Scientist: This site on the bacterial co-chaperonin GroES is mostly loops, mixing charged side chains with nonpolar ones. How does a binder cover such a surface when stripping water from a charge is so costly?

The target sequence is: MSFKPLYDRIAIKPIEHEEKTKGGIIIPDTAKEKPMQGEVVAVGKGVRNEKGEVHPLELKVGDKVLYGKWAGTEIKVKGEDLIVMKESDVFGIIN

The starting minibinder, 86 residues long, is: SLEERKAIAEFAGYVKEFLEEADDSPEGRLKRRFMILEMRNFANYAARKGYDEDDIRAVRRAAEEGTPEAFRELYEYLRRKYRLAQ

In silico complex, binder last:
């Protein structure tokens, strides 16, 4: 079971985090906006420039990242839900 | 479709929230860059789903202009077209 993103793409495993109010009532998303979080599980080799040089990605497997709700494309690999996006779609790395 | 309408409403809500918090501080300018990225990503998502081409073009144009004024015009366009609640 492996997935290898091409070029400057990465694969992210979403980190699920849901909150419920006391009593089970869910607060509407518009009242409490949160960026999406995930863990990088695969990275592409990088983008080749006009000279044929491959510039590797800054992101590494294991990095925890913030990304936008509509970033990337959902895929399923051997029953696992992943999101594929470009490195530039990532807002940042969480320490 | 109902799925399309729901997605548009959710996205429009994100634009509205940005506009309510917009300012010219360094943090505000960074949030604007993130909003632009979100808008471009939504347009790509919408295109993959086969949503209304006029809406996709409107989102992309607003992201290209990248100003709060352009975002407000986009929000008003979507609000009116889809009769979104205030």
């Amino acid at each position: 079971m492996s997935f290898k993103p091409l070029y400057d793409r990465i694969a992210i495993k979403p980190i699920e985090h849901e909150e419920k109010t006391k009593g089970g009532i869910i607060i509407p998303d518009t009242a409490k906006e949160k960026p999406m979080q995930g863990e990088v599980v695969a990275v592409g080799k990088g983008v080749r420039n006009e000279k044929g040089e491959v510039h590797p990605l800054e992101l590494k497997v294991g990095d925890k990242v913030l990304y936008g709700k509509w970033a990337g494309t959902e895929i399923k690999v051997k029953g696992e839900d992943l999101i594929v996006m470009k490195e530039s779609d990532v807002f940042g790395i969480i320490n | 479709s109902l799925e399309e309408r729901k997605a548009i409403a959710e996205f429009a809500g994100y634009v509205k929230e940005f506009l309510e918090e917009a300012d010219d501080s360094p943090e505000g300018r960074l949030k604007r860059r993130f909003m632009i990225l979100e808008m471009r990503n939504f347009a790509n998502y919408a295109a993959r789903k086969g949503y209304d081409e006029d809406d996709i073009r409107a989102v992309r144009r607003a992201a290209e202009e990248g100003t709060p004024e352009a975002f407000r015009e986009l929000y008003e366009y979507l609000r009116r077209k889809y009769r979104l609640a205030q």

Colleague: We have only models to go on. Every structure and binding outcome here is computed, and none is measured. The starting sequence is our working design, and it has no reliable placement on GroES, so we can't say what its residues touch.

Scientist: What happens to binding if we go with p.Glu38Thr, in the binder's helix 2?

Colleague: It's predicted to be roughly unchanged. Trading the acid for a small, branched side chain doesn't settle the binder's placement.

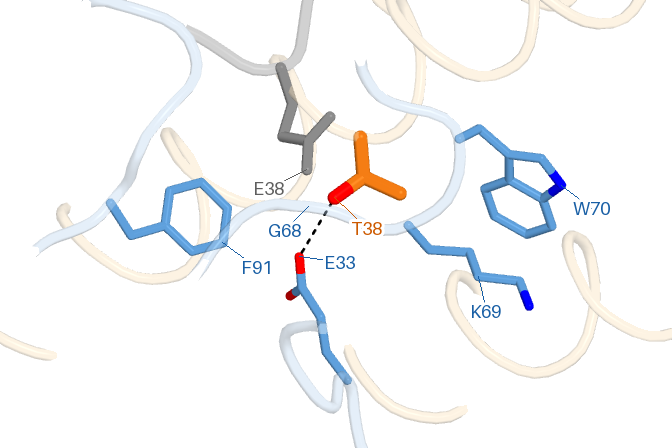
The p.Glu38Thr mutation with target Glu33, Lys69, Trp70 and Phe91, showing the old side chain in gray, the new in orange and target residues in blue. Here and below, any dashes link polar atoms that lie close in one sampled model; the text goes by what most predictions agree on, which may be fewer bonds.

Scientist: Say we engineer p.Phe11Val/p.Tyr14Leu/p.Glu17Arg into helix 1. Gain, loss, or no real change?

Colleague: No real change is predicted. Two rings go and a charge reverses, but no clear interface emerges.

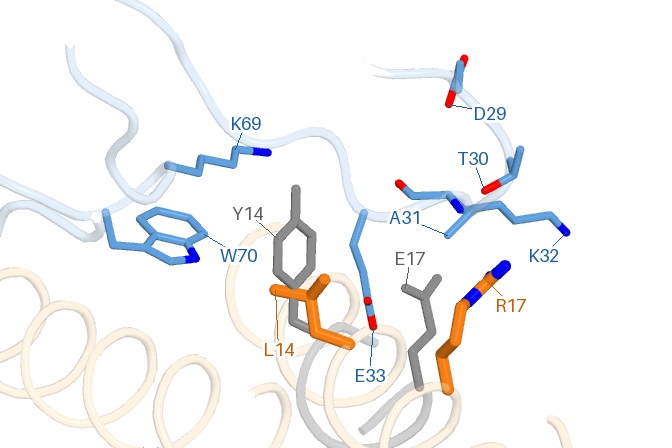
The p.Tyr14Leu/p.Glu17Arg mutations with target Lys32, Glu33, Lys69 and Trp70.

Scientist: Does p.Phe11Tyr/p.Glu17Gln/p.Arg48His, across helices 1 and 2, hurt binding?

Colleague: Yes, it hurts predicted binding. With no dependable contacts, I can't say which mutation is responsible.

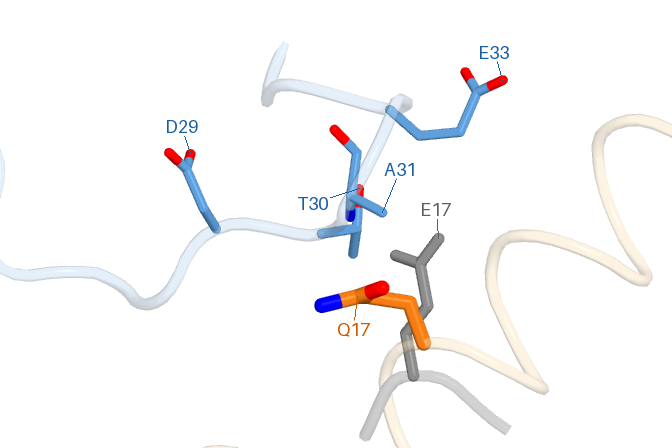
The p.Glu17Gln mutation with target Asp29, Thr30, Ala31 and Glu33.

Scientist: What happens with p.Phe34Met/p.Glu38Thr/p.Asn41Thr, all in helix 2?

Colleague: Nothing much, by the prediction. These positions lie on successive turns of the helix, but reshaping that stripe leaves the placement uncertain.

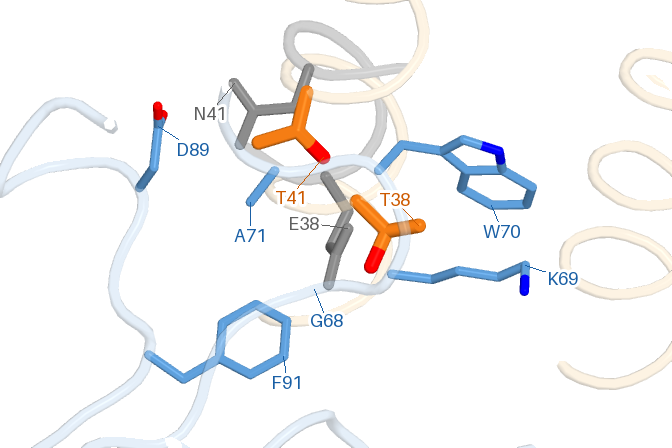
The p.Glu38Thr/p.Asn41Thr mutations with target Trp70, Ala71, Asp89 and Phe91.

Scientist: Suppose we put p.Tyr14Trp/p.Glu38Gly/p.Phe42Ser into the first two helices. Gain, loss, or neither?

Colleague: A predicted loss. Glycine may loosen helix 2, and serine removes a large nonpolar surface, though there are no reliable contacts to support either explanation.

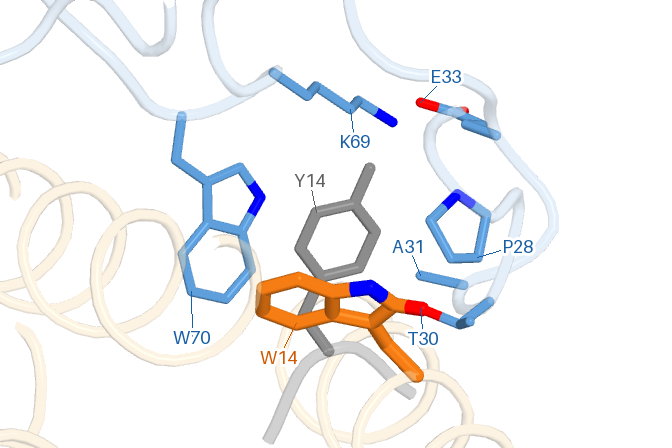
The p.Tyr14Trp mutation with target Pro28, Glu33, Lys69 and Trp70.

Scientist: Does p.Tyr14Ser/p.Glu17Thr/p.Arg48Asn, in the same helices, do harm?

Colleague: No, modelled binding is essentially unchanged. Three smaller polar side chains leave the binder without a definite position.

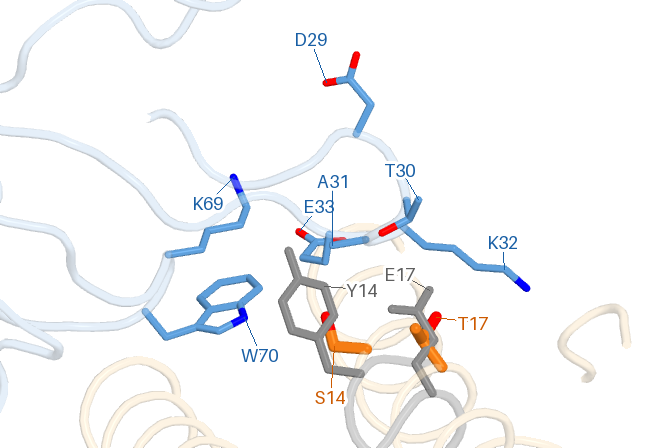
The p.Tyr14Ser/p.Glu17Thr mutations with target Lys32, Glu33, Lys69 and Trp70.

Scientist: What if we go with p.Phe34His alone, in helix 2?

Colleague: Predicted binding stays about level. A more polar ring here brings no recognizable interface.

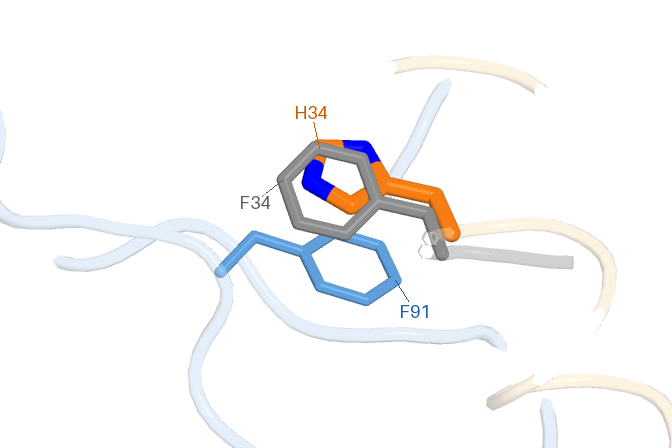
The p.Phe34His mutation with target Phe91.

Scientist: Say we introduce p.Phe11Leu/p.Glu38Asp/p.Phe42Asn into helices 1 and 2. Gain, loss, or no change?

Colleague: A computed loss, with the placement still unresolved. Binder Phe42 again gives way to a polar residue, which hints that its ring matters, but the other mutations could contribute.

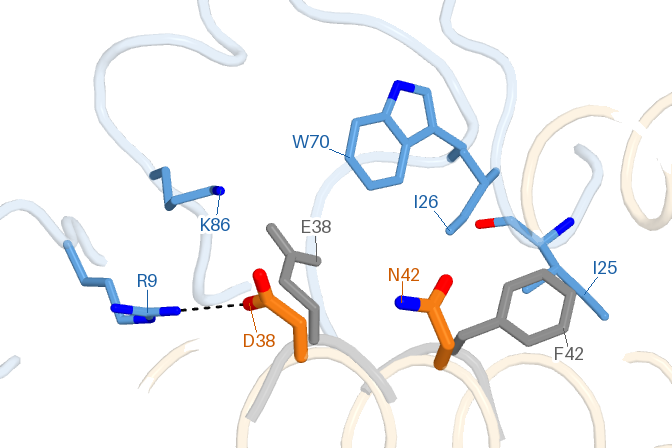
The p.Glu38Asp/p.Phe42Asn mutations with target Arg9, Ile25, Ile26, Trp70 and Lys86, with the old binder overlaid on the new pose.

Scientist: Does p.Gly28Tyr/p.Leu37Lys/p.Arg72Glu, in helices 2 and 4, hurt?

Colleague: No, binding is expected to be much the same. The added ring and rearranged charges give no trustworthy contacts.

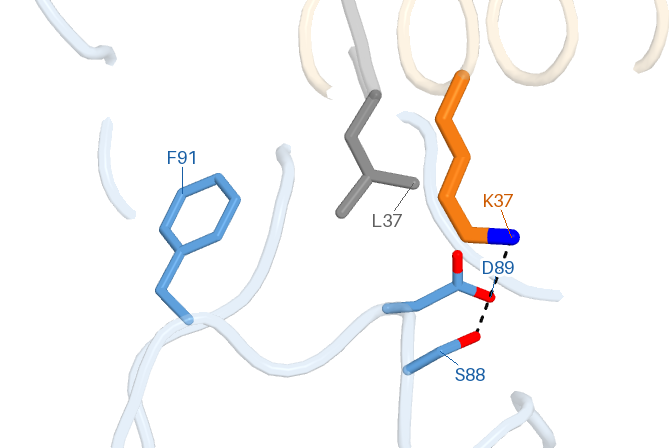
The p.Leu37Lys mutation with target Ser88, Asp89 and Phe91.

Scientist: What happens with p.Arg32Leu/p.Phe34Met/p.Leu37Thr, along helix 2?

Colleague: The prediction hardly moves, and there is no settled interface to interpret. The starting sequence remains the working design.

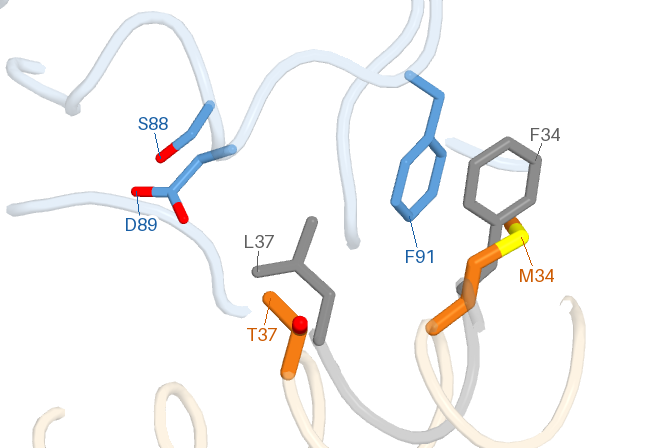
The p.Phe34Met/p.Leu37Thr mutations with target Ser88, Asp89 and Phe91.

Scientist: Say we engineer p.Arg32Leu/p.Leu37Ile/p.Glu38Thr into that helix. Gain, loss, or no real change?

Colleague: A predicted gain, and this variant becomes the working design. The binder now has a defined position, with its Ile37 against target Asp89 and Phe91, and its Thr38 against target Trp70. Its Leu32 makes no consistent contact.

Isoleucine and threonine both branch close to the backbone, and may offer the target's rings a compact surface to rest on. Only p.Leu37Ile is new to us, since the other two appear in neutral variants. It is never tested alone, though, so the gain may need the combination.

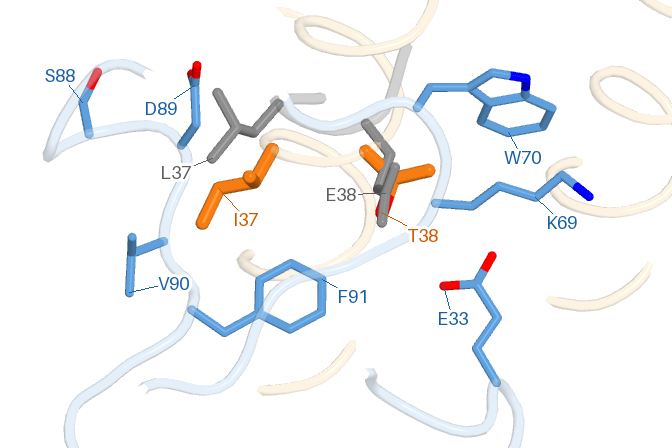
The p.Leu37Ile/p.Glu38Thr mutations with target Trp70, Asp89 and Phe91.

Scientist: Binder Ile37 touches target Asp89 and Phe91, while binder Lys16 in helix 1 and Pro68 in helix 4 have no regular target partners. Does p.Lys16Arg/p.Ile37Lys/p.Pro68Ala hurt?

Colleague: Yes, predicted binding weakens, and the defined placement is lost. Lysine might seem a good partner for the target's aspartate, but it probably replaces isoleucine's nonpolar packing poorly. Its appearance in a neutral variant earlier fits, since that background has no clear interface to lose. The other mutations can't be ruled out.

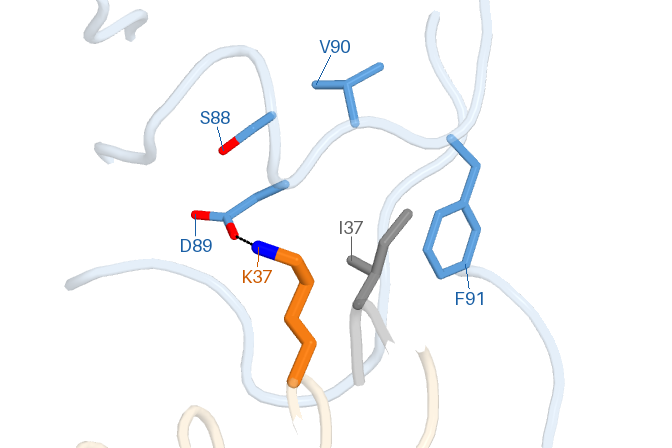
The p.Ile37Lys mutation with target Ser88, Asp89, Val90 and Phe91.

Scientist: What happens with p.Glu10Asp/p.Lys31His/p.Phe42Ile?

Colleague: Binder Glu10, in helix 1, lies against target Lys69 and Trp70 and forms a salt bridge with the lysine. In helix 2, binder Phe42 touches the same tryptophan, while Lys31 has no stable contact. With the mutations, predicted binding gets much weaker and the placement becomes uncertain. Aspartate may be too short for the salt bridge, and isoleucine lacks phenylalanine's broad face. Either could matter.

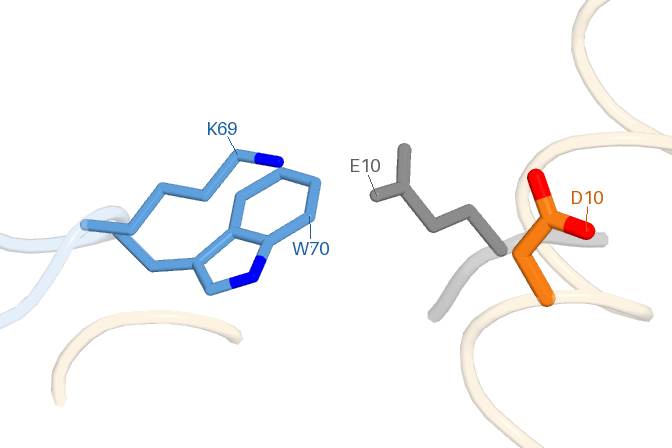
The p.Glu10Asp mutation with target Lys69 and Trp70.

Scientist: Take p.Glu21Gln, at a helix 1 position with no lasting target contact. Gain, loss, or neither?

Colleague: Neither, in the model. Glutamine finds no partner either, so this charge probably matters little to the interface. The working design stays as it is.

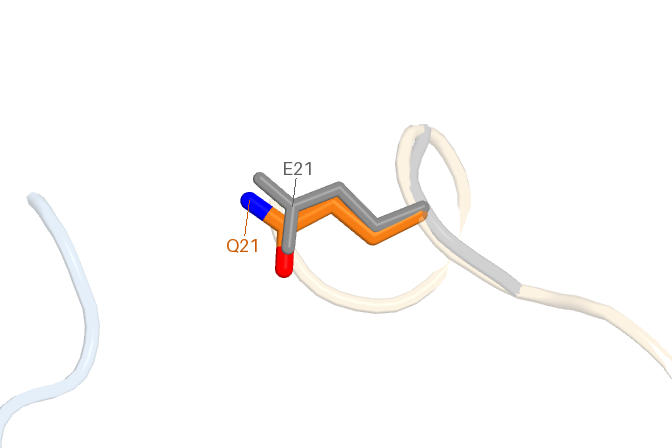
The p.Glu21Gln mutation, with the old binder overlaid on the new pose and no target residue near enough to draw.

Scientist: Does p.Glu21Lys/p.Asn41Leu/p.Phe42Leu hurt? In helix 2, binder Asn41 touches target Trp70, Ala71 and Asp89, and binder Phe42 shares that tryptophan.

Colleague: Yes, the predicted loss is large, and the binder no longer sits reliably. Every variant replacing its Phe42 fares worse, even with a hydrophobic substitute, which suggests a need for the ring. But those variants all carry other mutations, and here leucine could also be too bulky at position 41.

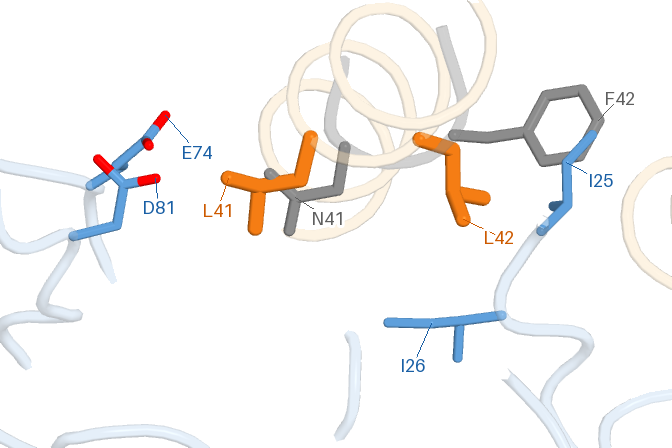
The p.Asn41Leu/p.Phe42Leu mutations with target Ile25, Ile26, Glu74 and Asp81, with the old binder overlaid on the new pose.

Scientist: Binder Thr38 rests against target Trp70. What happens if we go with p.Thr38Gly?

Colleague: Modelled binding gets weaker, and the placement is lost. This time one mutation is responsible. Glycine offers no side chain for packing and makes helices more flexible, and either effect could explain it. The earlier variant with glycine here also fares worse.

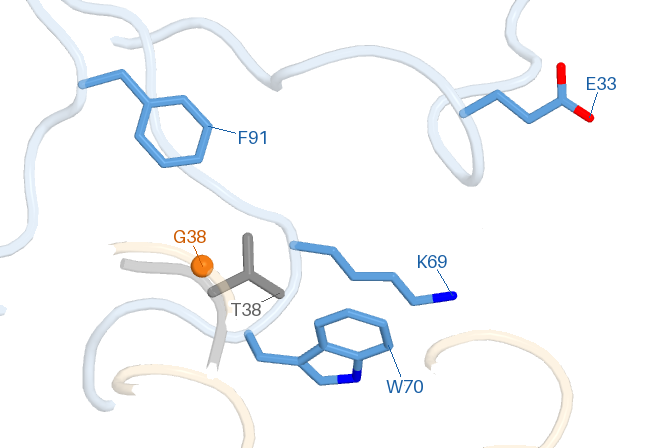
The p.Thr38Gly mutation with target Glu33, Lys69, Trp70 and Phe91.

Scientist: Binder Tyr45, farther along helix 2, also meets target Trp70. Say we make p.Tyr45Phe. Gain, loss, or no real change?

Colleague: No real change is predicted. Phenylalanine keeps that contact, suggesting that the ring does the work and the hydroxyl is dispensable. The working design retains tyrosine.

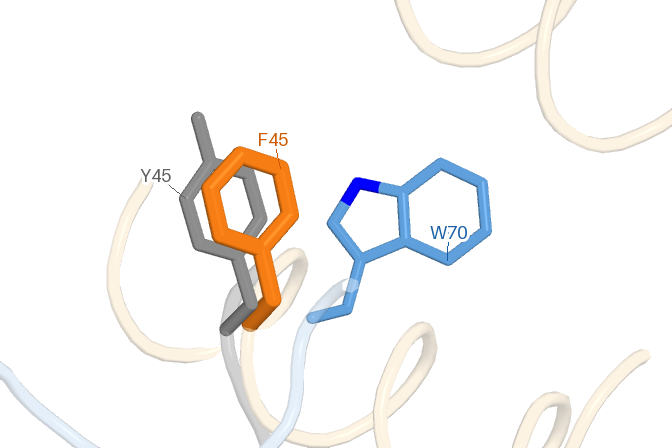
The p.Tyr45Phe mutation with target Trp70.

Scientist: Does p.Asn41Thr hurt, given the asparagine's contacts with target Trp70, Ala71 and Asp89?

Colleague: No, it greatly helps predicted binding, and it joins the working design. Binder Thr41 sits against target Ala71 and Asp89, without the tryptophan contact, so the gain seems to come from fit. Threonine replaces an amide that is costly to bury with a methyl and a hydroxyl, which may suit a spot between an alanine and an acid.

The same mutation is part of a neutral variant of the starting sequence, so its benefit apparently depends on the residues around it.

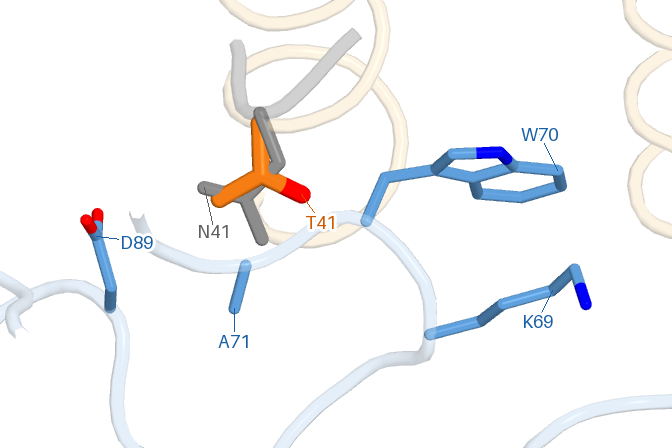
The p.Asn41Thr mutation with target Lys69, Trp70, Ala71 and Asp89.

Scientist: What happens with p.Tyr14Glu/p.Phe34Met/p.Pro68Val?

Colleague: Binder Tyr14 hydrogen-bonds to target Glu33 and leans on target Trp70. Binder Phe34 meets target Phe91, and binder Pro68 has no consistent contact. With the mutations, predicted binding improves, so all three are carried forward.

Binder Glu14 now hydrogen-bonds to target Trp70 and lies against target Glu33. The binder's Met34 keeps the contact with target Phe91, and its Val68 has no steady partner. Target Trp70 also gains a contact with binder Ala7 and loses the one with binder Thr38.

Glutamate may accept a hydrogen bond from the indole NH, offsetting the cost of approaching another acid, while flexible methionine may adapt to the neighboring ring. No variant isolates these mutations, so the credit belongs to the set.

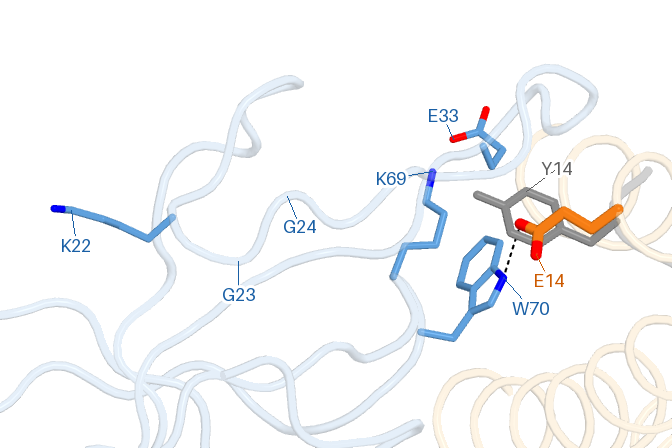
The p.Tyr14Glu mutation with target Lys22, Glu33, Lys69 and Trp70.

Scientist: Which design is best overall?

Colleague: That one, which combines p.Tyr14Glu/p.Arg32Leu/p.Phe34Met/p.Leu37Ile/p.Glu38Thr/p.Asn41Thr/p.Pro68Val. Its interface is confidently modelled, and it is predicted to bind far better than the start.

Its sequence is: SLEERKAIAEFAGEVKEFLEEADDSPEGRLKLRMMIITMRTFANYAARKGYDEDDIRAVRRAAEEGTVEAFRELYEYLRRKYRLAQ

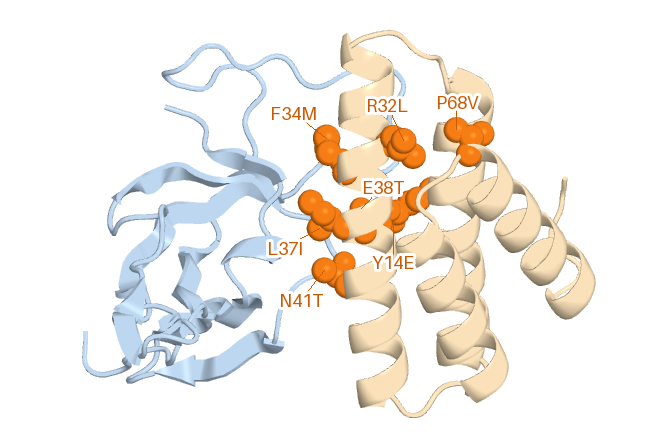
The whole final complex, with the target in pale blue, the binder in pale orange and side chains that differ from the start as orange spheres.

Scientist: So what does this target want from a binder?

Colleague: The predictions favor surrounding target Trp70 with a largely nonpolar surface, supplied by binder Ala7, Phe11, Thr41, Phe42 and Tyr45, with a hydrogen bond from binder Glu14. Phenylalanine looks worth keeping at 42, while either tyrosine or phenylalanine serves at 45. Target Phe91 takes hydrophobic partners, here binder Met34 and Ile37. The clearest single preference is for small, branched threonine at binder position 41, against target Ala71 and Asp89.

Polar contacts complete the modelled interface. Binder Glu10 pairs with target Lys69, despite the nearby negative charge of target Glu33. Binder Arg40 forms a salt bridge with target Asp89 and a hydrogen bond to the backbone of target Ser88, and binder Arg48 bonds to the backbone of target Gly72. None of these three is tested alone.

The predictions disfavor glycine at binder position 38. Less certainly, because the mutations come in groups, they argue against lysine at 37, a shorter acid at 10, leucine at 41 and removing the ring at 42.